Researcher: A phenylalanine lies among valines and serines on the helical face of our target, a tetratricopeptide repeat-containing protein from Thermostaphylospora chromogena, possibly one domain of it.

The target sequence is: MAIYRELAQAYPDRYRGDLAASLSNLGNRFSELGCLADALAAAQEAVAIYRELAQAYPDRYRPDLARSLSSLGVRFSKLGRPVEALPAEQEAVAIRRELAEVYPDRYRPELAVSLSFLGMLLSELGHSAEAARMRREAERIKDDYSNT

The starting minibinder, 93 residues long, is: MKRKLTDEEYGRRVLEFAKTLLPPEKHFKLDGIQEHAPVLFAKESADEQVAEKVKFVKWVLKAHAKENPSVDVEALKKKLDEKVAELKAQKGQ

Co-folded model of the target and the binder:
């Protein structure tokens, strides 16, 4: 971790992506160990970095931004903070809808999972009609390919 | 069987095996369900959680076969089902 921070300070464009990826991996390790606050902090920093990178290099980093936002949503949800999880997952879904329009086979799996999670958050927050719509969209995506 | 699998090991090994049915460049397609399953299915039994993961994996396998006509998706689904049955037996012992 420390080496990537030093390199990112010296070579921002080259190593900030590596730093963000390392933070995402560290966040996953913290979550597995039950260190939920540390997992959240790592996810927040990863999102901040990927947002800056996606502004400069959208084609390269918008998929990473969407993934990091969805991870942040999971971290908030595991801490019992669905109000804060909701906007992170809404943004992830918005990006994944755009990606799935251009590259459906690549991004529809991720979109389906994001829609399912968004539906869960909306239901938890009392938005039952919107939650049902999100869950039905996720099921339609999955049903298009699960009949064999 | 040498030892009993935990519920967590059962679910994890199902997805690990599922990745072996895809080329490495497509393994990322399973990352979303791997990450979200603990919150999406938290109230469901280990068997129910694996059933949802298997449904998702079969969807990904079908999409893979559409891009690659030589892929026998039914054979891959059968291998997945056989592995799940093997792992379930290890969990139940």
């Amino acid at each position: 971790m420390a080496i990537y921070r030093e390199l990112a300070q010296a070579y921002p464009d080259r190593y900030r992506g590596d730093l963000a990826a390392s933070l995402s991996n560290l966040g996953n390790r913290f979550s597995e160990l039950g260190c939920l606050a540390d997992a959240l902090a790592a996810a927040q920093e990863a999102v901040a970095i990927y947002r800056e990178l996606a502004q400069a290099y959208p084609d390269r980093y918008r998929p990473d931004l969407a993934r990091s936002l969805s991870s942040l949503g999971v971290r908030f949800s595991k801490l019992g903070r669905p109000v804060e999880a909701l906007p992170a997952e809404q943004e992830a879904v918005a990006i994944r809808r755009e990606l799935a329009e251009v590259y459906p086979d690549r991004y529809r799996p991720e979109l389906a999972v994001s829609l399912s999670f968004l539906g869960m958050l909306l239901s938890e927050l009392g938005h039952s009609a919107e939650a049902a719509r999100m869950r039905r969209e996720a099921e339609r995506i999955k049903d298009d390919y699960s009949n064999t | 069987m040498k030892r009993k699998l935990t519920d967590e090991e059962y679910g994890r090994r199902v997805l690990e095996f599922a990745k072996t049915l895809l080329p490495p460049e497509k393994h990322f397609k399973l990352d979303g369900i791997q990450e979200h399953a603990p919150v999406l299915f938290a109230k469901e039994s280990a068997d129910e959680q694996v059933a949802e993961k298997v449904k998702f994996v079969k969807w990904v396998l079908k999409a893979h076969a559409k891009e690659n006509p030589s892929v026998d998706v039914e054979a891959l689904k059968k291998k997945l089902d056989e592995k799940v049955a093997e792992l379930k037996a290890q969990k139940g012992q």

How do they meet?

Modeller: Binder helix 2 lies across that phenylalanine, F117, and the target's V74 and S71. Helix 3 covers the target's P109 and Y145. All structures and outcomes here come from computation, with no affinity measured. Each round is compared with the working design, the best so far.

Researcher: The first round is F28->H, in binder helix 2. What happens?

Modeller: Computed binding stays about level. F28 only grazes the target's R106 and E110, and the smaller, more polar histidine finds no steady partner. Binder E35 also stops packing on target S71. The starting design stays.

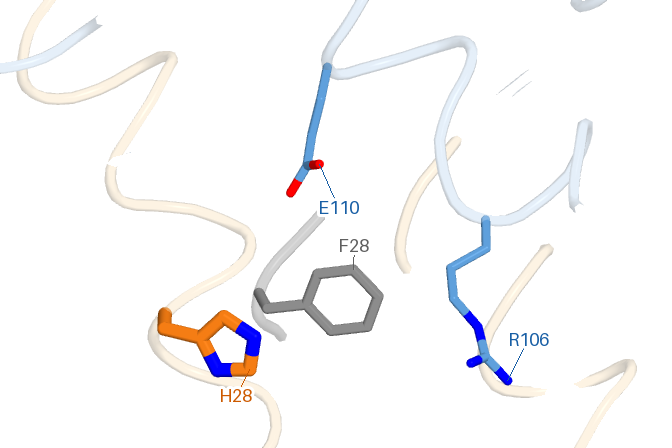
F28->H near target R106 and E110, with the old side chain gray, the new one orange and target residues blue. Only one of the repeated predictions is pictured each time, with dashes for its possible hydrogen bonds; the description keeps to bonds found in a majority of the models.

Researcher: And K66->H, in helix 3?

Modeller: There is no real change in computed binding. The lysine has no lasting contact, and histidine just brushes target D105, so little is exchanged. It is not kept.

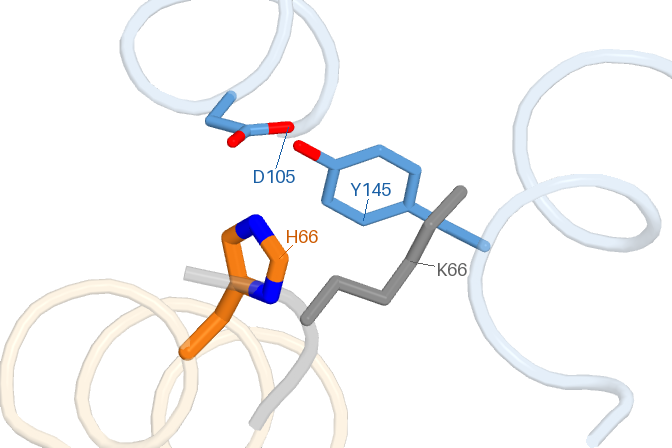
K66->H near target D105 and Y145.

Researcher: What about F28->L together with L40->Q, both in helix 2?

Modeller: Computed binding goes down sharply, and the binder can no longer be placed reliably. F28 is marginal, whereas L40 rests on target S116 and F117. A polar amide may suit that aromatic surface poorly, but the paired substitutions cannot be separated. Both are dropped.

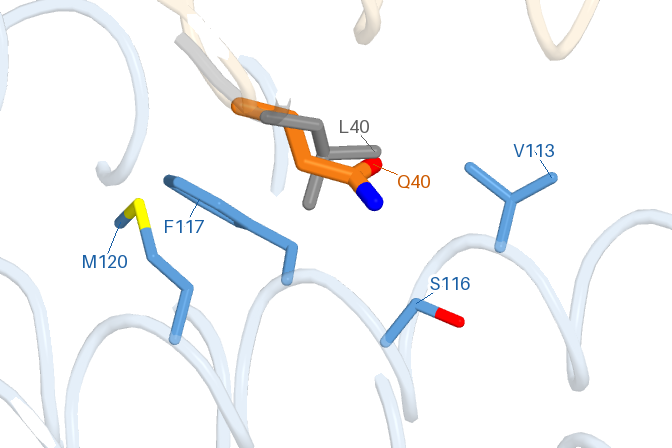
L40->Q with target V113, S116, F117 and M120.

Researcher: How does I33->M fare, in the same helix?

Modeller: It leaves computed binding about where it is. Isoleucine hardly reaches target V113, while the longer methionine packs against it. That added contact brings no clear benefit, so the working design keeps I33.

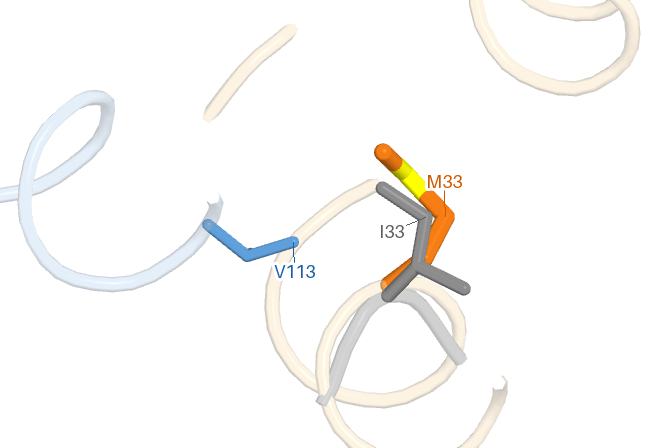
I33->M beside target V113.

Researcher: Suppose we combine E35->Q and L40->R.

Modeller: Computed binding goes far down, with no trustworthy pose. Binder E35 hydrogen-bonds to target S71, and glutamine removes its charge. Arginine puts a charge where leucine meets target F117. Either could be responsible, and neither is carried forward.

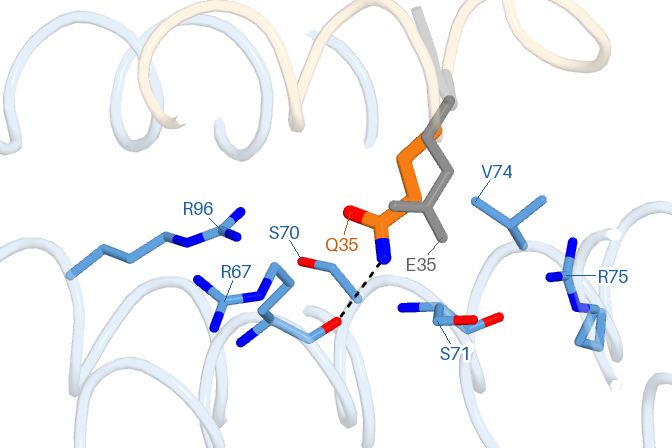
E35->Q with target R67, S70, S71, V74, R75 and R96.

Researcher: What does H36->N do, also in helix 2?

Modeller: It sends computed binding steeply down, and the pose becomes uncertain. H36 does double duty, hydrogen-bonding to target S70 while its ring packs on V74, V113 and F117. Asparagine can also form hydrogen bonds, but probably lacks the reach and flat surface to fill this space. H36 stays.

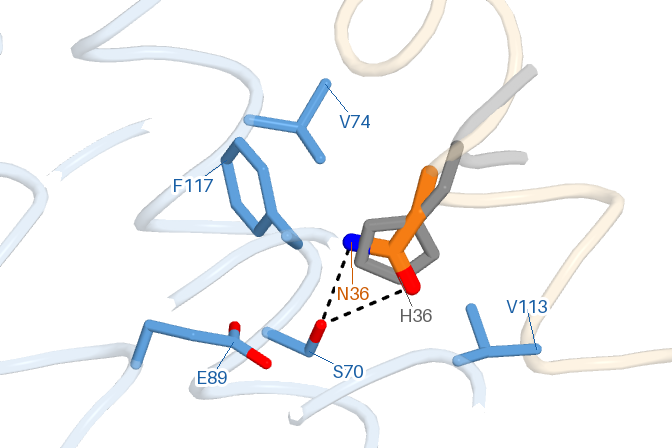
H36->N among target S70, V74, E89, V113 and F117.

Researcher: And the charge reversal E35->K?

Modeller: Again computed binding goes down heavily, with no dependable placement. Lysine cannot accept a hydrogen bond from target S71 as glutamate can, and it brings positive charge near the target's R67 and R75. Repulsion is a plausible cause. The glutamate remains.

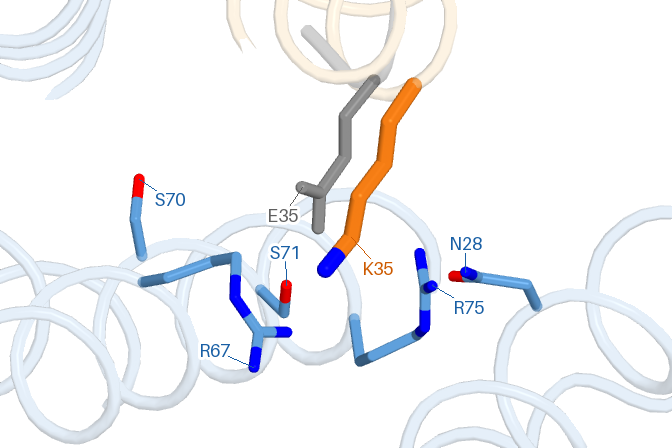
E35->K laid onto the earlier design's pose, with target N28, R67, S70, S71 and R75.

Researcher: Next is K29->Q, in helix 2.

Modeller: Computed binding goes up by a large margin. The lysine hydrogen-bonds to the backbone of target D105, whereas glutamine packs on E110. Elsewhere, binder F28 gains packing on target R67, E35 on R75 and H36 on S70. Binder E67 also loses its close approach to the like-charged target D105. I infer that releasing the lysine's hold lets the binder settle more comfortably. Q29 enters the working design.

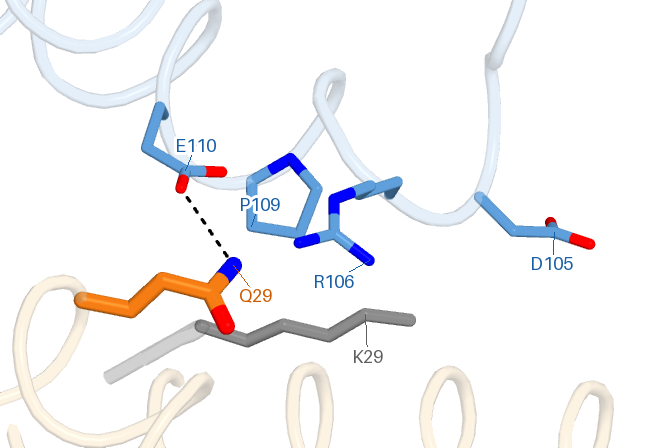
K29->Q with target D105, R106, P109 and E110.

Researcher: From there, what about Q29->N with V39->S?

Modeller: The pair takes computed binding down sharply and leaves the pose unresolved. Asparagine may be too short to reach target E110, and serine replaces a nonpolar helix 2 side chain that lies on target F117 and M120. Their shares of the loss are unknown. We keep Q29 and V39.

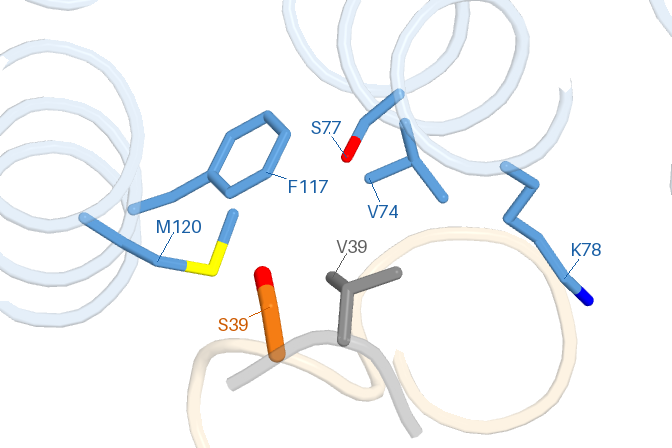
V39->S laid onto the earlier design's pose, with target V74, S77, K78, F117 and M120.

Researcher: What if F28->H and I33->M are made together now?

Modeller: Computed binding goes up. H28 keeps the phenylalanine's packing on target R67 but loses that on E110, and M33 only skims V113, as isoleucine does. These contacts don't explain the gain. Each substitution is neutral alone in the starting design, so the benefit could depend on their pairing or on Q29. Both join the working design.

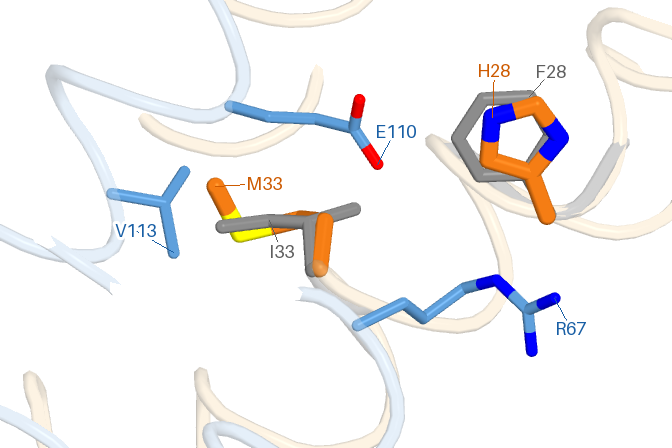
F28->H and I33->M with target R67, E110 and V113.

Researcher: Over in helix 3, how does A63->H turn out?

Modeller: Computed binding goes down a long way. Alanine sits snugly on target D105, while the larger histidine makes only glancing contact with D105 and Y145. Binder H28 moves from target R67 to R106, Q29 trades E110 for the D105 backbone, and E35 loses its packing on R75. Binder E67 is near target D105 again. This resembles the starting arrangement, suggesting that the ring shifts the whole binder. A63 stays.

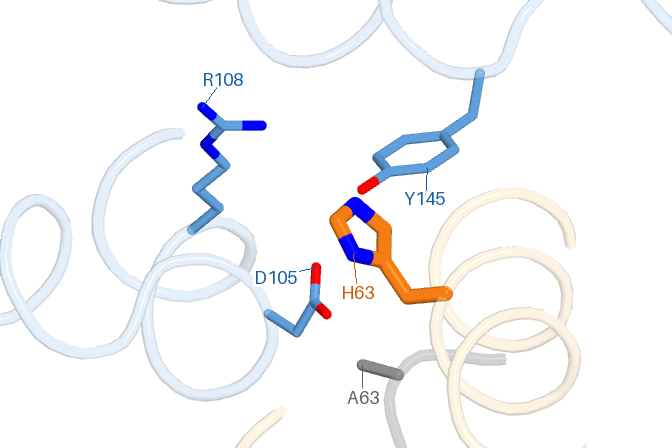
A63->H with target D105, R108 and Y145.

Researcher: And W59->M, one turn earlier?

Modeller: Here computed binding goes up. Tryptophan spreads over target R108, P109, A112, I141, K142 and Y145, with a backbone hydrogen bond to Y145. Methionine keeps only the packing on P109, K142 and Y145. However, binder A63 now reaches target Y145, and V39 gains V74 and K78 while losing M120. Binder K66 gives up a salt bridge to target D105. A slimmer side chain may let both helices seat better, despite touching less itself. M59 is carried forward.

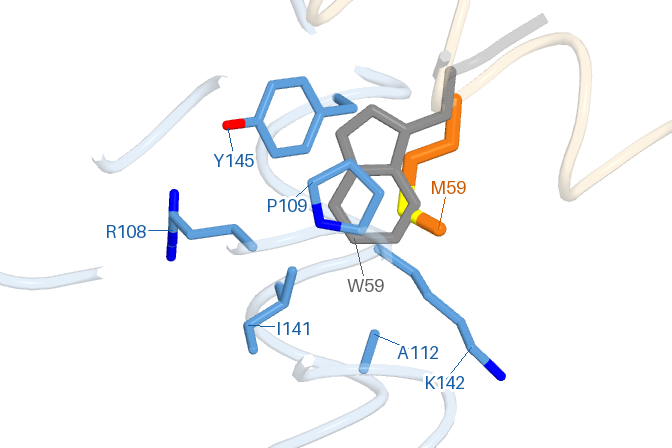
W59->M with target R108, P109, A112, I141, K142 and Y145.

Researcher: What does M59->Y give at that position?

Modeller: With tyrosine, computed binding goes down. It keeps target P109 and Y145, picks up R108 and I141, and loses K142. Binder E35 gains packing on target V74, V60 gains P109, and K62 hydrogen-bonds to the Y145 backbone, yet these additions don't compensate. Tyrosine and tryptophan both trail methionine, which suggests that a bulky ring fits less well here. The working design keeps M59.

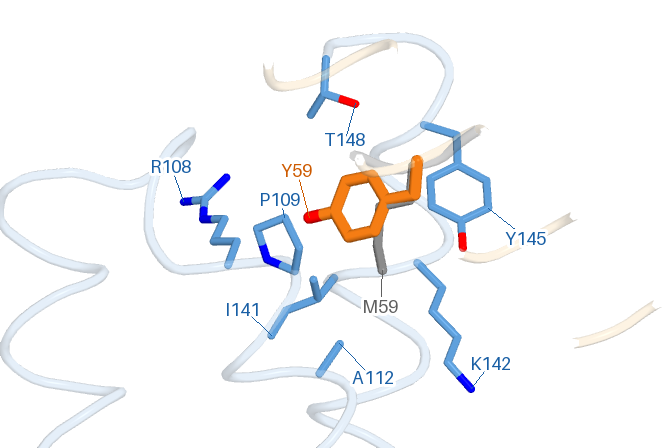
M59->Y with target R108, P109, A112, I141, K142, Y145 and T148.

Researcher: Back in helix 2, what about Q29->Y?

Modeller: Computed binding holds roughly steady. In the working design, Q29 hydrogen-bonds to the backbone of target R106 and packs on E110. Tyrosine does both and adds P109, while binder E67 loses its packing on target R106. The position appears to accept quite different neutral side chains that preserve those contacts. Q29 is retained.

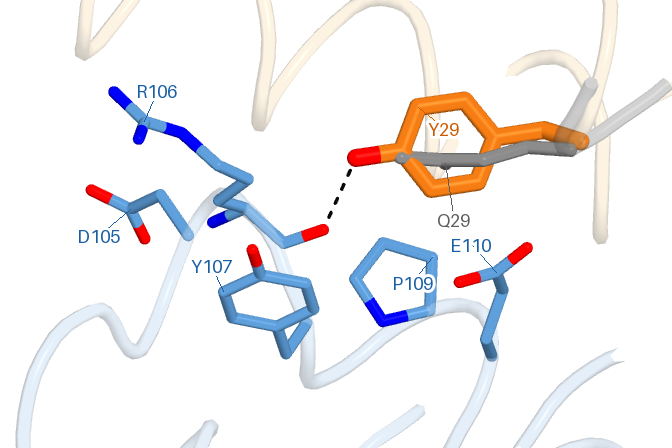
Q29->Y with target D105, R106, Y107, P109 and E110.

Researcher: How about A63->L?

Modeller: Down goes computed binding, and by a lot. Leucine touches the same target residues as alanine, D105, P109 and Y145, and binder K66 regains its salt bridge to D105. But binder H28 loses its hydrogen bond and packing with target R67, and Q29 comes off E110. Histidine at 63 disturbs the same helix 2 positions, so size is the likely problem, whether polar or nonpolar. Alanine remains.

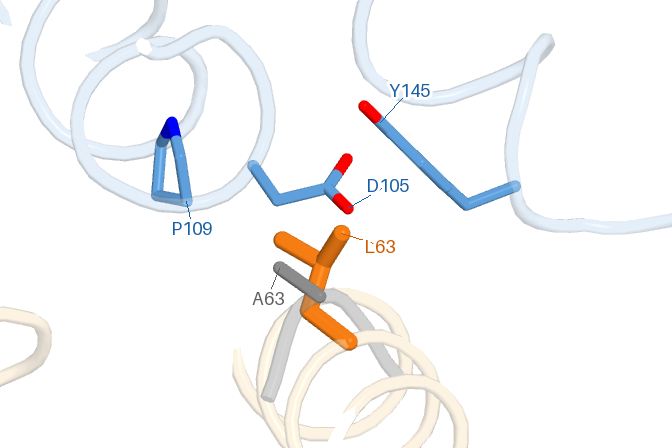
A63->L with target D105, P109 and Y145.

Researcher: And M59->I?

Modeller: Computed binding is essentially unchanged. Isoleucine packs on target P109, K142 and Y145, just as methionine does. A medium-sized aliphatic side chain seems sufficient, branched or straight. With no gain, M59 stays.

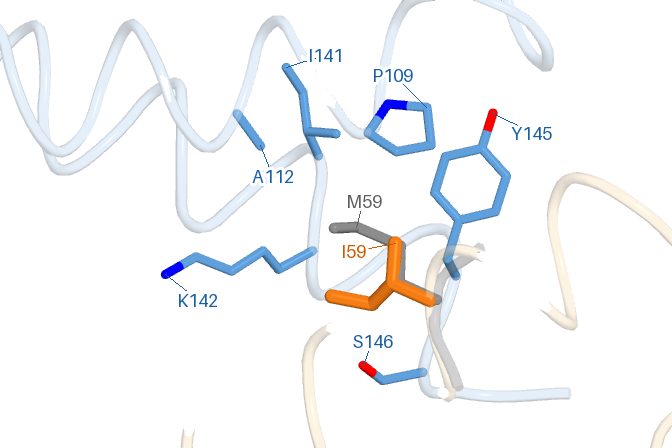
M59->I with target P109, A112, I141, K142, Y145 and S146.

Researcher: What comes of H36->Y in helix 2 with K62->R in helix 3?

Modeller: Together they bring computed binding down. Tyrosine keeps the histidine's contacts and adds hydrogen bonds to target E89 and R96. Arginine still packs on target Y145, but moves its backbone hydrogen bond there from T148 and touches S146 instead of T148. Binder M33 gains packing on target V113, while H28 loses its hydrogen bond to R67 and E67 its salt bridge and packing with R106. Those losses may outweigh the new bonds, though neither substitution can be singled out. Both are set aside.

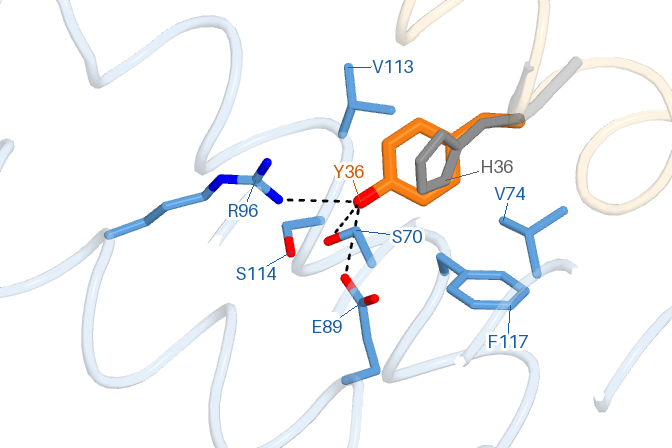
H36->Y with target S70, V74, E89, R96, V113, S114 and F117.

Researcher: What about K26->A, early in helix 2?

Modeller: Computed binding hardly moves. The lysine only brushes target D105 and R106, and alanine makes no stable contact. Binder Q29 and E67 lose their hydrogen bond and packing, respectively, with target R106, while V60 gains P109. The lysine seems dispensable, but removing it offers no advantage, so it stays.

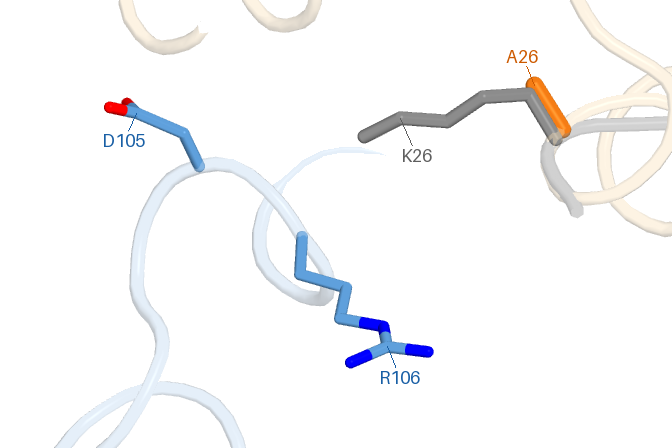
K26->A near target D105 and R106.

Researcher: Which design is best overall?

Modeller: The one carrying F28->H, K29->Q, I33->M and W59->M. Its computed binding is far above that of the start, and its interface is predicted with confidence.

Its sequence is: MKRKLTDEEYGRRVLEFAKTLLPPEKHHQLDGMQEHAPVLFAKESADEQVAEKVKFVKMVLKAHAKENPSVDVEALKKKLDEKVAELKAQKGQ

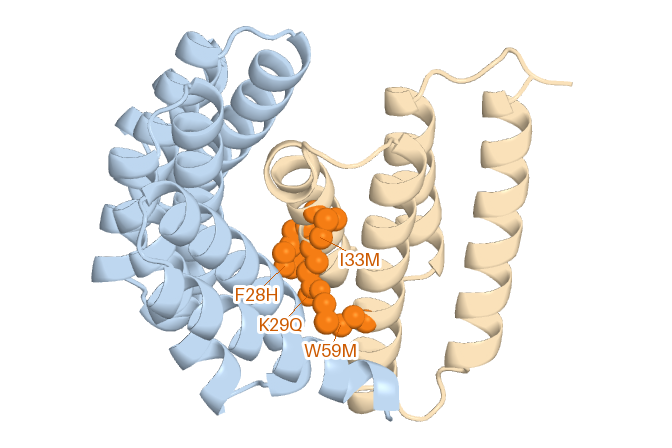
The whole final complex, with the target pale blue, the binder pale orange and the side chains that differ from the start as orange spheres.

Researcher: So what does this target want from a binder?

Modeller: On helix 2, the predictions favor glutamate at 35, hydrogen-bonded to target S71 and salt-bridged to R75, and histidine at 36, bonded to S70 and packed on V74, V113 and F117. Nonpolar V39 and L40 cover target F117, although the evidence against polar replacements comes only from paired substitutions. Position 29 does well with glutamine or tyrosine against target R106 and E110. H28 hydrogen-bonds to target R67 and E110, but its predicted benefit appears only alongside M33 and Q29.

On helix 3, they favor methionine or isoleucine at 59, against target P109, K142 and Y145, and a small alanine at 63. F56 packs on target P109 and V113, though it is never varied, and K62, K66 and E67 line the edge by target Y145, T148, D105 and R106.

They disfavor lysine at 29 or 35, asparagine at 36, large aromatic rings at 59 and extra bulk at 63. Added contacts at one position tend not to help computed binding when they come at the expense of how both helices sit.